Shaping a minibinder against a Gemmatimonadota single-stranded DNA-binding protein

The starting design is a helical minibinder of 71 residues that lays its second and third helices across a single-stranded DNA-binding protein from Gemmatimonadota. All structures and binding outcomes here are predictions, with no experimental measurements behind them.

Target: MSRCLNKATLIGYLGADPEIRTISSGARVAQFSVGTTRRWEGRDGTPREKTQWHRVLVWDTLPATFGLVEKYLRKGDRVYVEGEIDYRSYETDPGDTRWTTEIKASEVLGAGNAAERDGERPRSTGRQPQAPAQEQVPALPL

Starting design: DLSGLSEEELRRMLSPEQFEQMKEFAEMFKRAMKRDPGLSKELFEIMYQFFANNFGFSKEEFMKAFMRFAQ

Backbone model:
Amino acid sequence: MSRCLNKATLIGYLGADPEIRTISSGARVAQFSVGTTRRWEGRDGTPREKTQWHRVLVWDTLPATFGLVEKYLRKGDRVYVEGEIDYRSYETDPGDTRWTTEIKASEVLGAGNAAERDGERPRSTGRQPQAPAQEQVPALPL
Amino acid sequence: DLSGLSEEELRRMLSPEQFEQMKEFAEMFKRAMKRDPGLSKELFEIMYQFFANNFGFSKEEFMKAFMRFAQ
Repeated sequence: MSRCLNKATLIGYLGADPEIRTISSGARVAQFSVGTTRRWEGRDGTPREKTQWHRVLVWDTLPATFGLVEKYLRKGDRVYVEGEIDYRSYETDPGDTRWTTEIKASEVLGAGNAAERDGERPRSTGRQPQAPAQEQVPALPL
Repeated sequence: DLSGLSEEELRRMLSPEQFEQMKEFAEMFKRAMKRDPGLSKELFEIMYQFFANNFGFSKEEFMKAFMRFAQ
């Protein structure tokens, strides 16, 4: 008997505090973006980097995970996410379809406030990439 | 690990909540290591920071307990 596998694993940084939404059915969803940065050397020897932002959803049907996100997760936290890839479409106008890619999380783990205590040493350099402004995307009841 | 007392010792050292969370983290860590062993330091650090921030563990305390679950 064949079955499919749909899995994504991310370690990165939270771009903004999670947003909590309640949809029409009463279900709650936490939404946040995880930034991952790839670095390489271009053909001319120039250092290159690219940051990609991954939209992550956690539904309250996973109450421990949802609670962890709601209670502990904050902008800039280092986070681990495991989940499945989901593609959604929605219309902005009649006949105008938009697509979004989301990770429906099954595992989320973040480092809360320890960085403030461990980070009392000043950072000499380093600038975290900024997440793009969040688009308003309708949540689907799933 | 002497005579299997490690689980009993851990249950005395950890609250029931901490014990279950440590077990869940160890299983997550084992799965991740089979897929992406190069992430071991990053994942461990995130798990340690969770315990430090929320339960007051030192890195030594976390490492000692975690290693018994993750082996």

The binder's F25, M28, L43, I46 and M47 cover the target's strands around R78, Y80, L109 and G110. Its F50 reaches from target L109 to L68 and Y72 on an adjacent helix, and its N54 also meets Y72. At the edges, binder R31 and R35 form salt bridges with target E107 and E82, and binder N53 hydrogen-bonds to the backbone of target A114. Each step mutates the best design so far and is compared with it.

We begin with Q49S, in the binder's third helix, where the glutamine grazes A111 and A114 in a target loop. The variant is predicted to bind more tightly and is carried forward. Serine brushes the loop from A111 to A114. A short side chain may fit there more easily, but such faint contacts explain little.

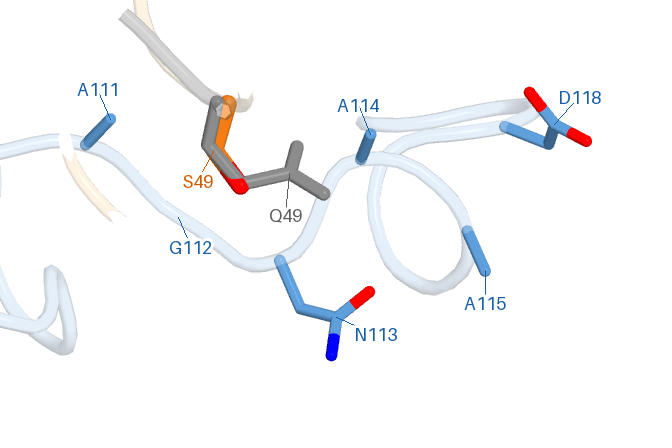
Q49S beside the target loop from A111 to A114, with the old side chain in gray, the new one in orange and target residues in blue. Throughout, dashed lines are the polar contacts of just the one model drawn; the text goes by what most predictions agree on, which may be fewer bonds.

M28V shortens a second-helix methionine that rests on target Y80 and L109. Predicted binding is weaker, so the methionine stays. Valine keeps both partners and adds target E107, but binder R35 packs less closely against target E82, and binder E24 comes near the like charge of E107. The cost may lie in these neighboring shifts.

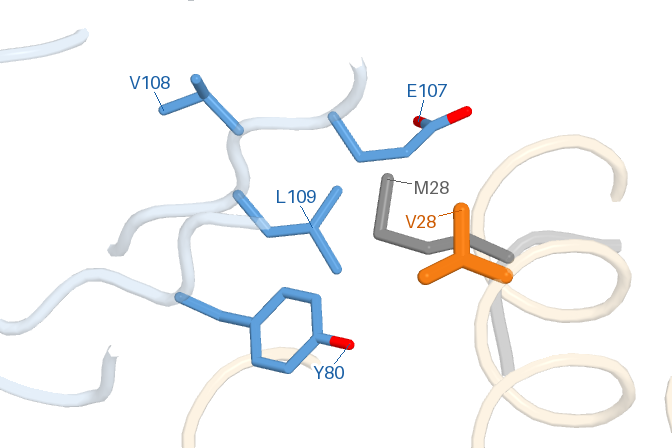
M28V with target Y80, E107, V108 and L109.

M28I/R35Y changes that methionine together with the arginine that pairs with target E82, close to target K7. This design is predicted to bind far more weakly, and it cannot be placed reliably on the target. Tyrosine cannot replace the salt bridge, which is a plausible cause, though the isoleucine may contribute.

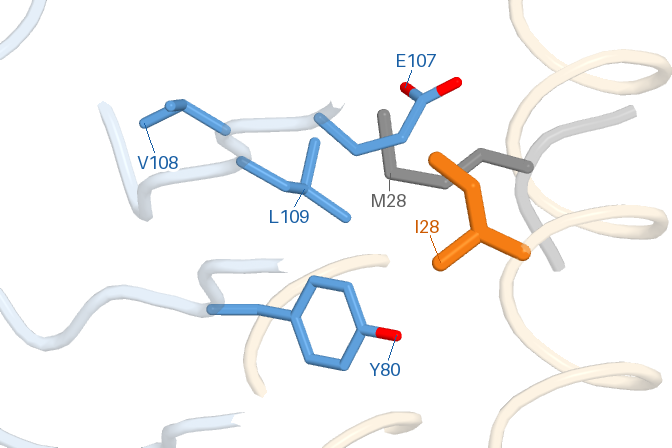
M28I with target Y80, E107, V108 and L109.

Q21I replaces a second-helix glutamine that just reaches target L68. Predicted binding is about the same, and the mutation is not kept. Isoleucine settles against L68 and binder S49 against target A111, but binder F25 loses L68, so the gains and the loss may cancel.

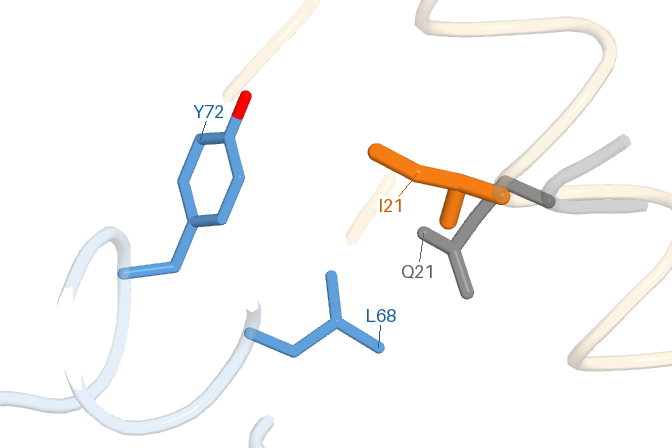
Q21I with target L68 and Y72.

In E17F/M47F, the glutamate has a salt bridge to target K71 and a hydrogen bond to Y72, while the methionine lies on target L109. The pair is predicted to bind much more weakly, with no dependable binding mode. Phenylalanine supplies neither polar bond at 17 and may crowd the interface at 47; either could be responsible.

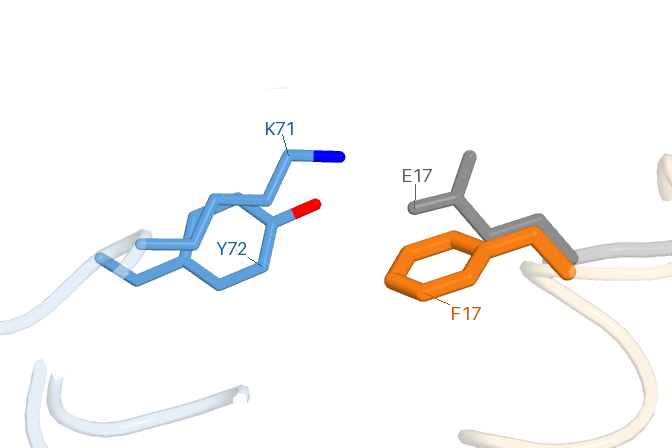
E17F, laid onto the earlier design's pose, with target K71 and Y72.

F25Y/I46M alters two central residues: the phenylalanine touches target L68 and L109, and the isoleucine covers target R78, L109 and G110. The variant is predicted to bind more weakly and is set aside. Tyrosine keeps the ring's contacts and adds a hydrogen bond to the G110 backbone, while methionine trades L109 and G110 for V79 and Y80. Binder A32 gains target Y80, but binder E17 and N53 lose hydrogen bonds to target Y72 and G112. Those losses may outweigh the gains, though neither mutation can be blamed separately.

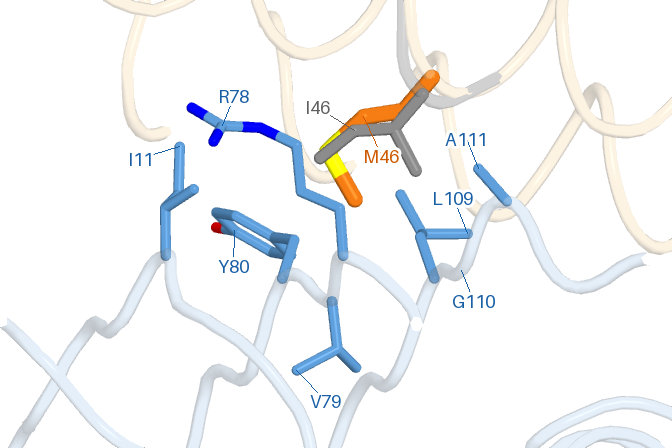
I46M with target I11, R78, V79, Y80, L109 and G110.

F50M exchanges the third-helix ring that sits against target L68 and Y72. Predicted binding becomes far weaker, and the binder's placement is uncertain. Methionine is also hydrophobic, so the broad, rigid shape of the ring is probably what matters.

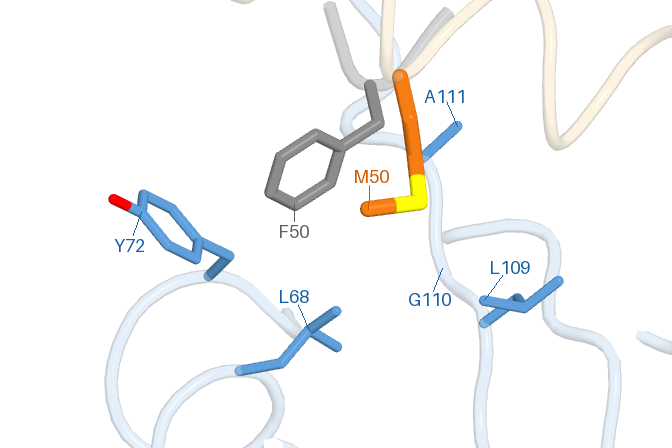
F50M with target L68, Y72, L109, G110 and A111.

One turn along, N54L replaces an asparagine lying against target Y72. It is predicted to bind far more weakly, and no reliable complex emerges. The old contact does not explain so large an effect, although this position may need a polar amide or lack room for leucine.

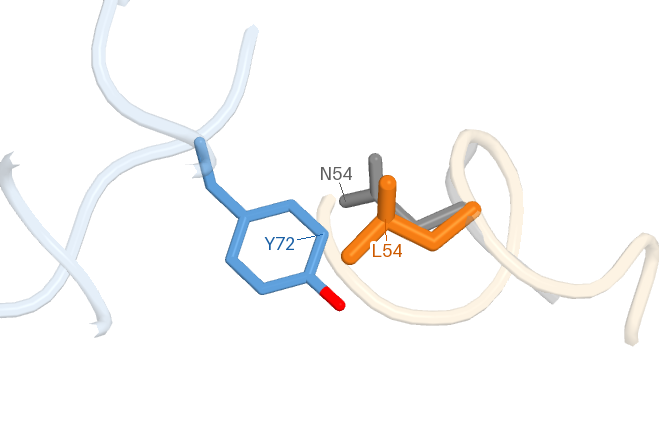
N54L, laid onto the earlier design's pose, with target Y72.

A32G/R35M changes an alanine in marginal contact with target Y80 and the arginine paired with target E82. The prediction is for much weaker binding, without a well-defined position on the target. As with R35Y, the charge is gone, which points toward the salt bridge. However, glycine also tends to destabilize helices, and neither R35 mutation is tested alone.

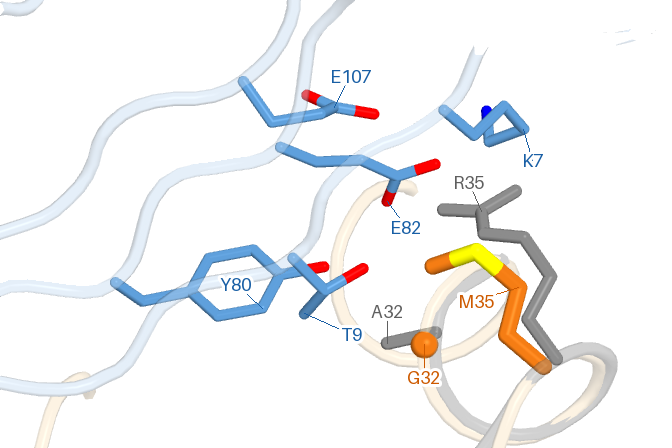
A32G/R35M, laid onto the earlier design's pose, with target K7, T9, Y80, E82 and E107.

F25L/A32M shrinks the residue on target L68 and L109 and enlarges the alanine near target Y80. This variant is predicted to bind far more weakly, and its docking is unresolved. Leucine may leave a gap, methionine may be too bulky, or both.

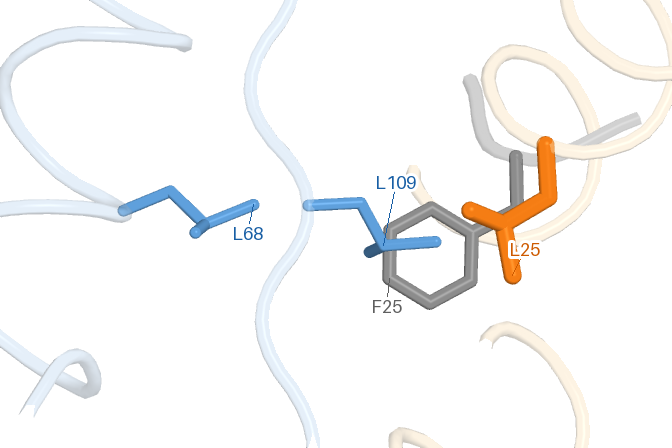
F25L with target L68 and L109.

R31Y/I46L replaces the arginine paired with target E107 and the isoleucine over target R78, L109 and G110. Predicted binding is much weaker, with no trustworthy pose to inspect. Losing the salt bridge could be costly, but leucine's different branching may matter too.

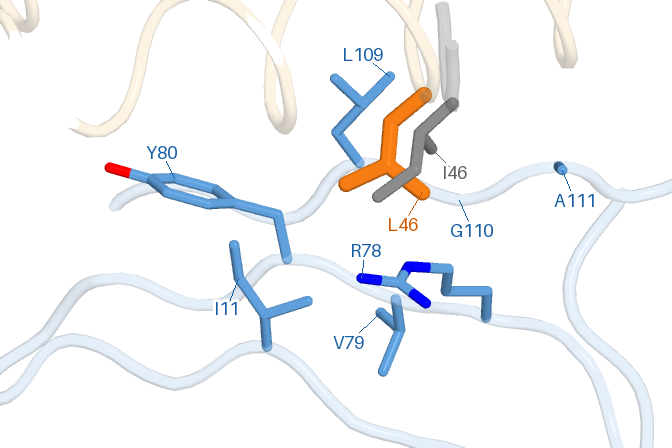
I46L with target R78, V79, Y80, L109 and G110.

E24L/F25Y changes a glutamate that skims target A64 and the neighboring ring on target L68 and L109. The pair is predicted to bind more tightly and becomes the best design so far. Leucine lies against A64 and L68, and tyrosine again adds a hydrogen bond to the G110 backbone. Binder Q21, M28 and A32 also gain contact with target Y72, V108 and Y80, respectively. A nonpolar side chain should suit this face of the target helix better than a carboxylate, and the hydroxyl finds a partner, but the credit cannot be divided.

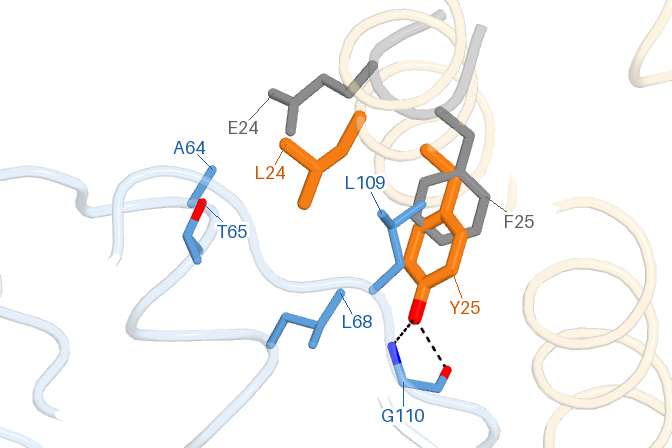
E24L/F25Y with target A64, T65, L68, L109 and G110.

E27R reverses the charge of a second-helix residue with no lasting target contact. The design is predicted to bind more weakly and is dropped. Arginine only grazes target E107, forming no salt bridge, while binder Q21, L24 and A32 lose their packing against target Y72, L68 and Y80. The mutation may disturb how the helix sits.

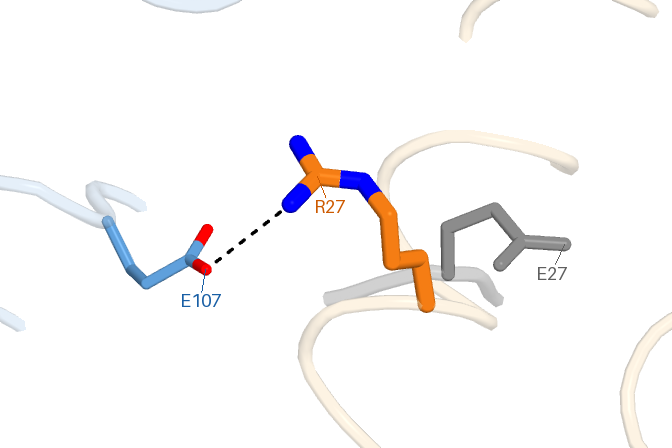
E27R with target E107.

In F50M/A52R, the phenylalanine now touches target Y72, G110 and A111 and shares a backbone hydrogen bond with A111, while the alanine has no regular partner. Predicted binding is far weaker, and no convincing complex forms. The earlier result for F50M alone suggests that losing the ring is enough to account for this.

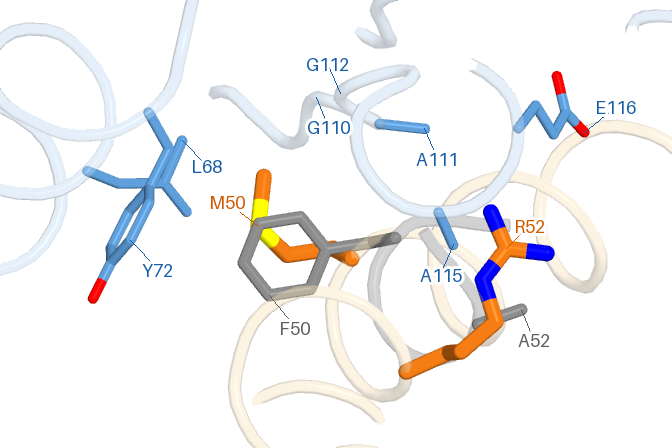
F50M/A52R with target L68, Y72, G110, A111 and G112.

Q21I/F50M changes the same ring along with the glutamine that now rests on target Y72. It is predicted to bind more weakly and is not kept. Here a pose survives, with isoleucine on target L68 and methionine on Y72. Position 50 loses G110 and A111, and binder R35 and S49 lose packing against target E82 and A111. Isoleucine may cushion the loss of the ring without making up for it.

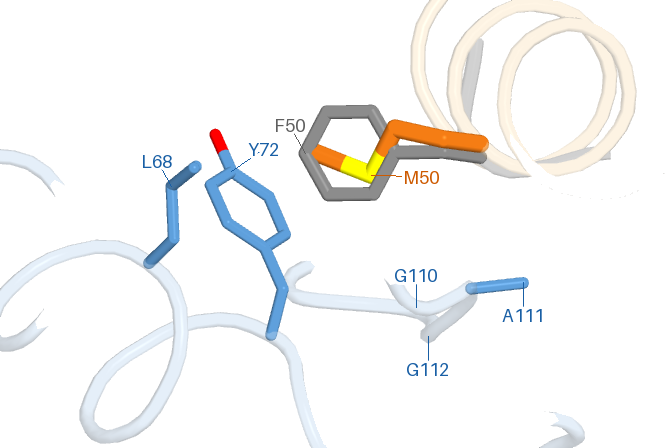
F50M with target L68, Y72, G110, A111 and G112.

E27R/I46L combines the charge reversal at the non-contacting glutamate with a change to the isoleucine spanning target R78 and L109 to A111. The variant is predicted to bind far more weakly. Arginine finds no steady partner, while leucine gains target V79 and Y80 and gives up A111. Binder N53 gains target N113, but binder L24, A32 and R35 lose packing against target L68, Y80 and E82. The drop exceeds that of E27R alone, so leucine seems to add to the disturbance in this setting.

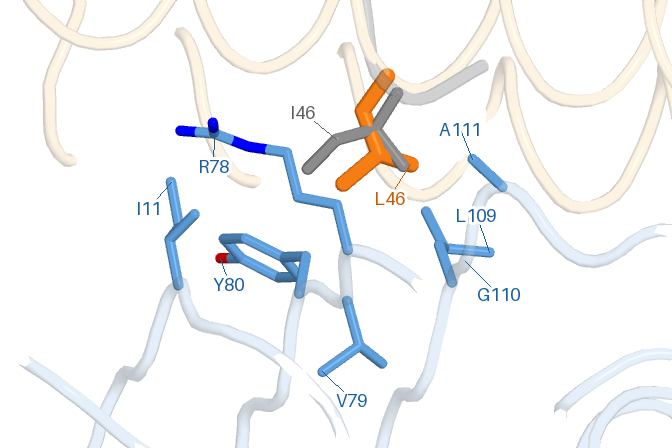
I46L with target R78, V79, Y80, L109, G110 and A111.

E45R reverses a third-helix glutamate that forms a salt bridge with target R78. Predicted binding is essentially unchanged, and the glutamate is retained. The arginine makes no persistent contact, but binder E42 takes over the pairing with R78, and binder N53 meets target N113. The nearby acid probably compensates.

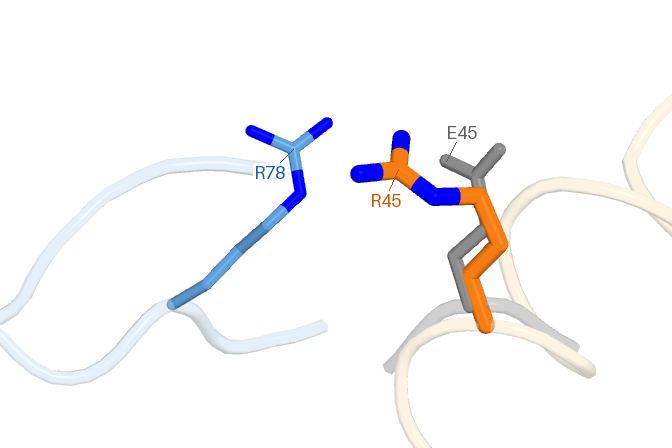
E45R with target R78.

M28V/I46L changes the methionine on target E107, V108 and L109 and the isoleucine on target R78 and L109 to A111. The combination is predicted to bind more tightly and is carried forward. Valine touches target Y80, E107 and L109, and leucine spreads over R78, V79, Y80, L109 and G110. Binder A32 and E42 lose contact with target Y80 and I11. Both mutations appeared earlier in designs with weaker predicted binding. Since both now reach Y80, their shapes may complement each other, though the presence of L24 and Y25 could also have changed what fits at 28.

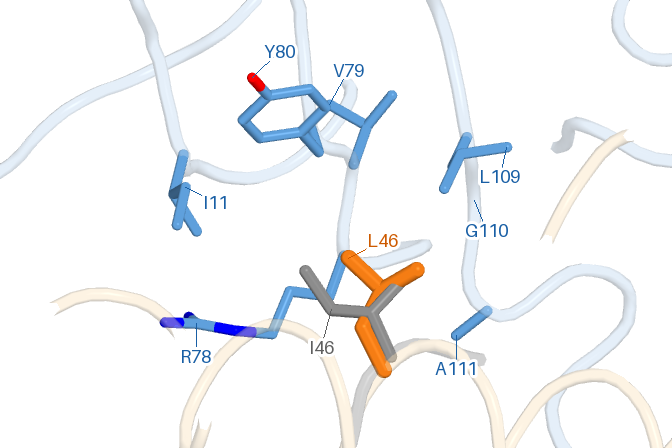
I46L with target I11, R78, V79, Y80, L109, G110 and A111.

F50M is then tried on this design, where the ring touches target L68, Y72, G110 and A111. It is predicted to bind far more weakly, with no reliable placement, so the phenylalanine stays. Methionine again seems unable to fill the space between the target's helix and strand.

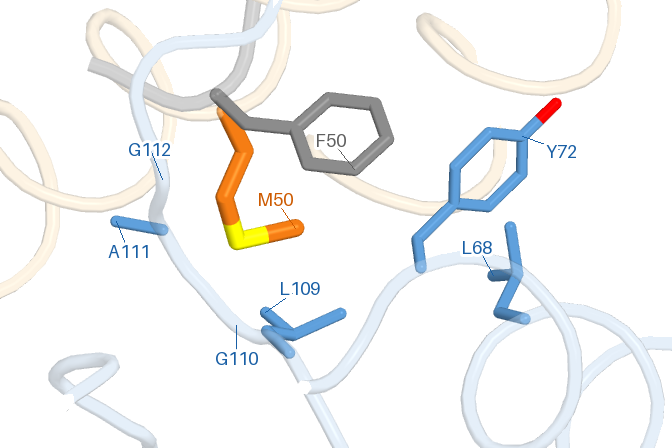
F50M with target L68, Y72, L109, G110, A111 and G112.

The best design overall carries E24L/F25Y/M28V/I46L/Q49S. It is predicted to bind far more tightly than the start, with a confidently modelled interface.

Final design: DLSGLSEEELRRMLSPEQFEQMKLYAEVFKRAMKRDPGLSKELFELMYSFFANNFGFSKEEFMKAFMRFAQ

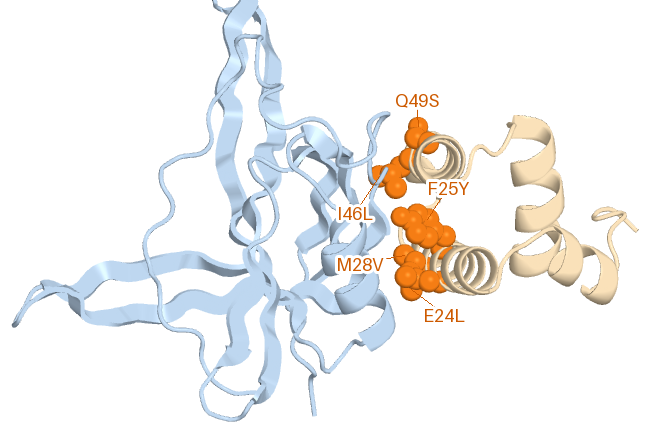
The final complex, with the target in pale blue, the binder in pale orange and side chains that differ from the start as orange spheres.

On this target, the predictions favor a closely fitted hydrophobic surface covering L68 and Y72 on the helix and Y80, L109 and G110 on the strands. The clearest preference is for phenylalanine at binder position 50. The favored pairs are leucine at 24 with tyrosine at 25, whose hydroxyl can reach the target's G110 backbone, and valine at 28 with leucine at 46. Binder L43 and M47 complete this surface. Around the rim, the predictions favor a small serine at 49, asparagine at 54, and charges that match the target: binder E17 for K71, R31 for E107 and R35 for E82, although those charges were only ever changed alongside other mutations. An acid near target R78 can apparently come from binder position 42 or 45.

The predictions argue against methionine at binder position 50, leucine at 54 and arginine at 27, and more tentatively against replacing alanine 32 or trading the charges at 17, 31 and 35 for hydrophobic groups. Positions 25, 28 and 46 are best judged together with their neighbors, because the same mutation can accompany tighter predicted binding in one setting and weaker in another.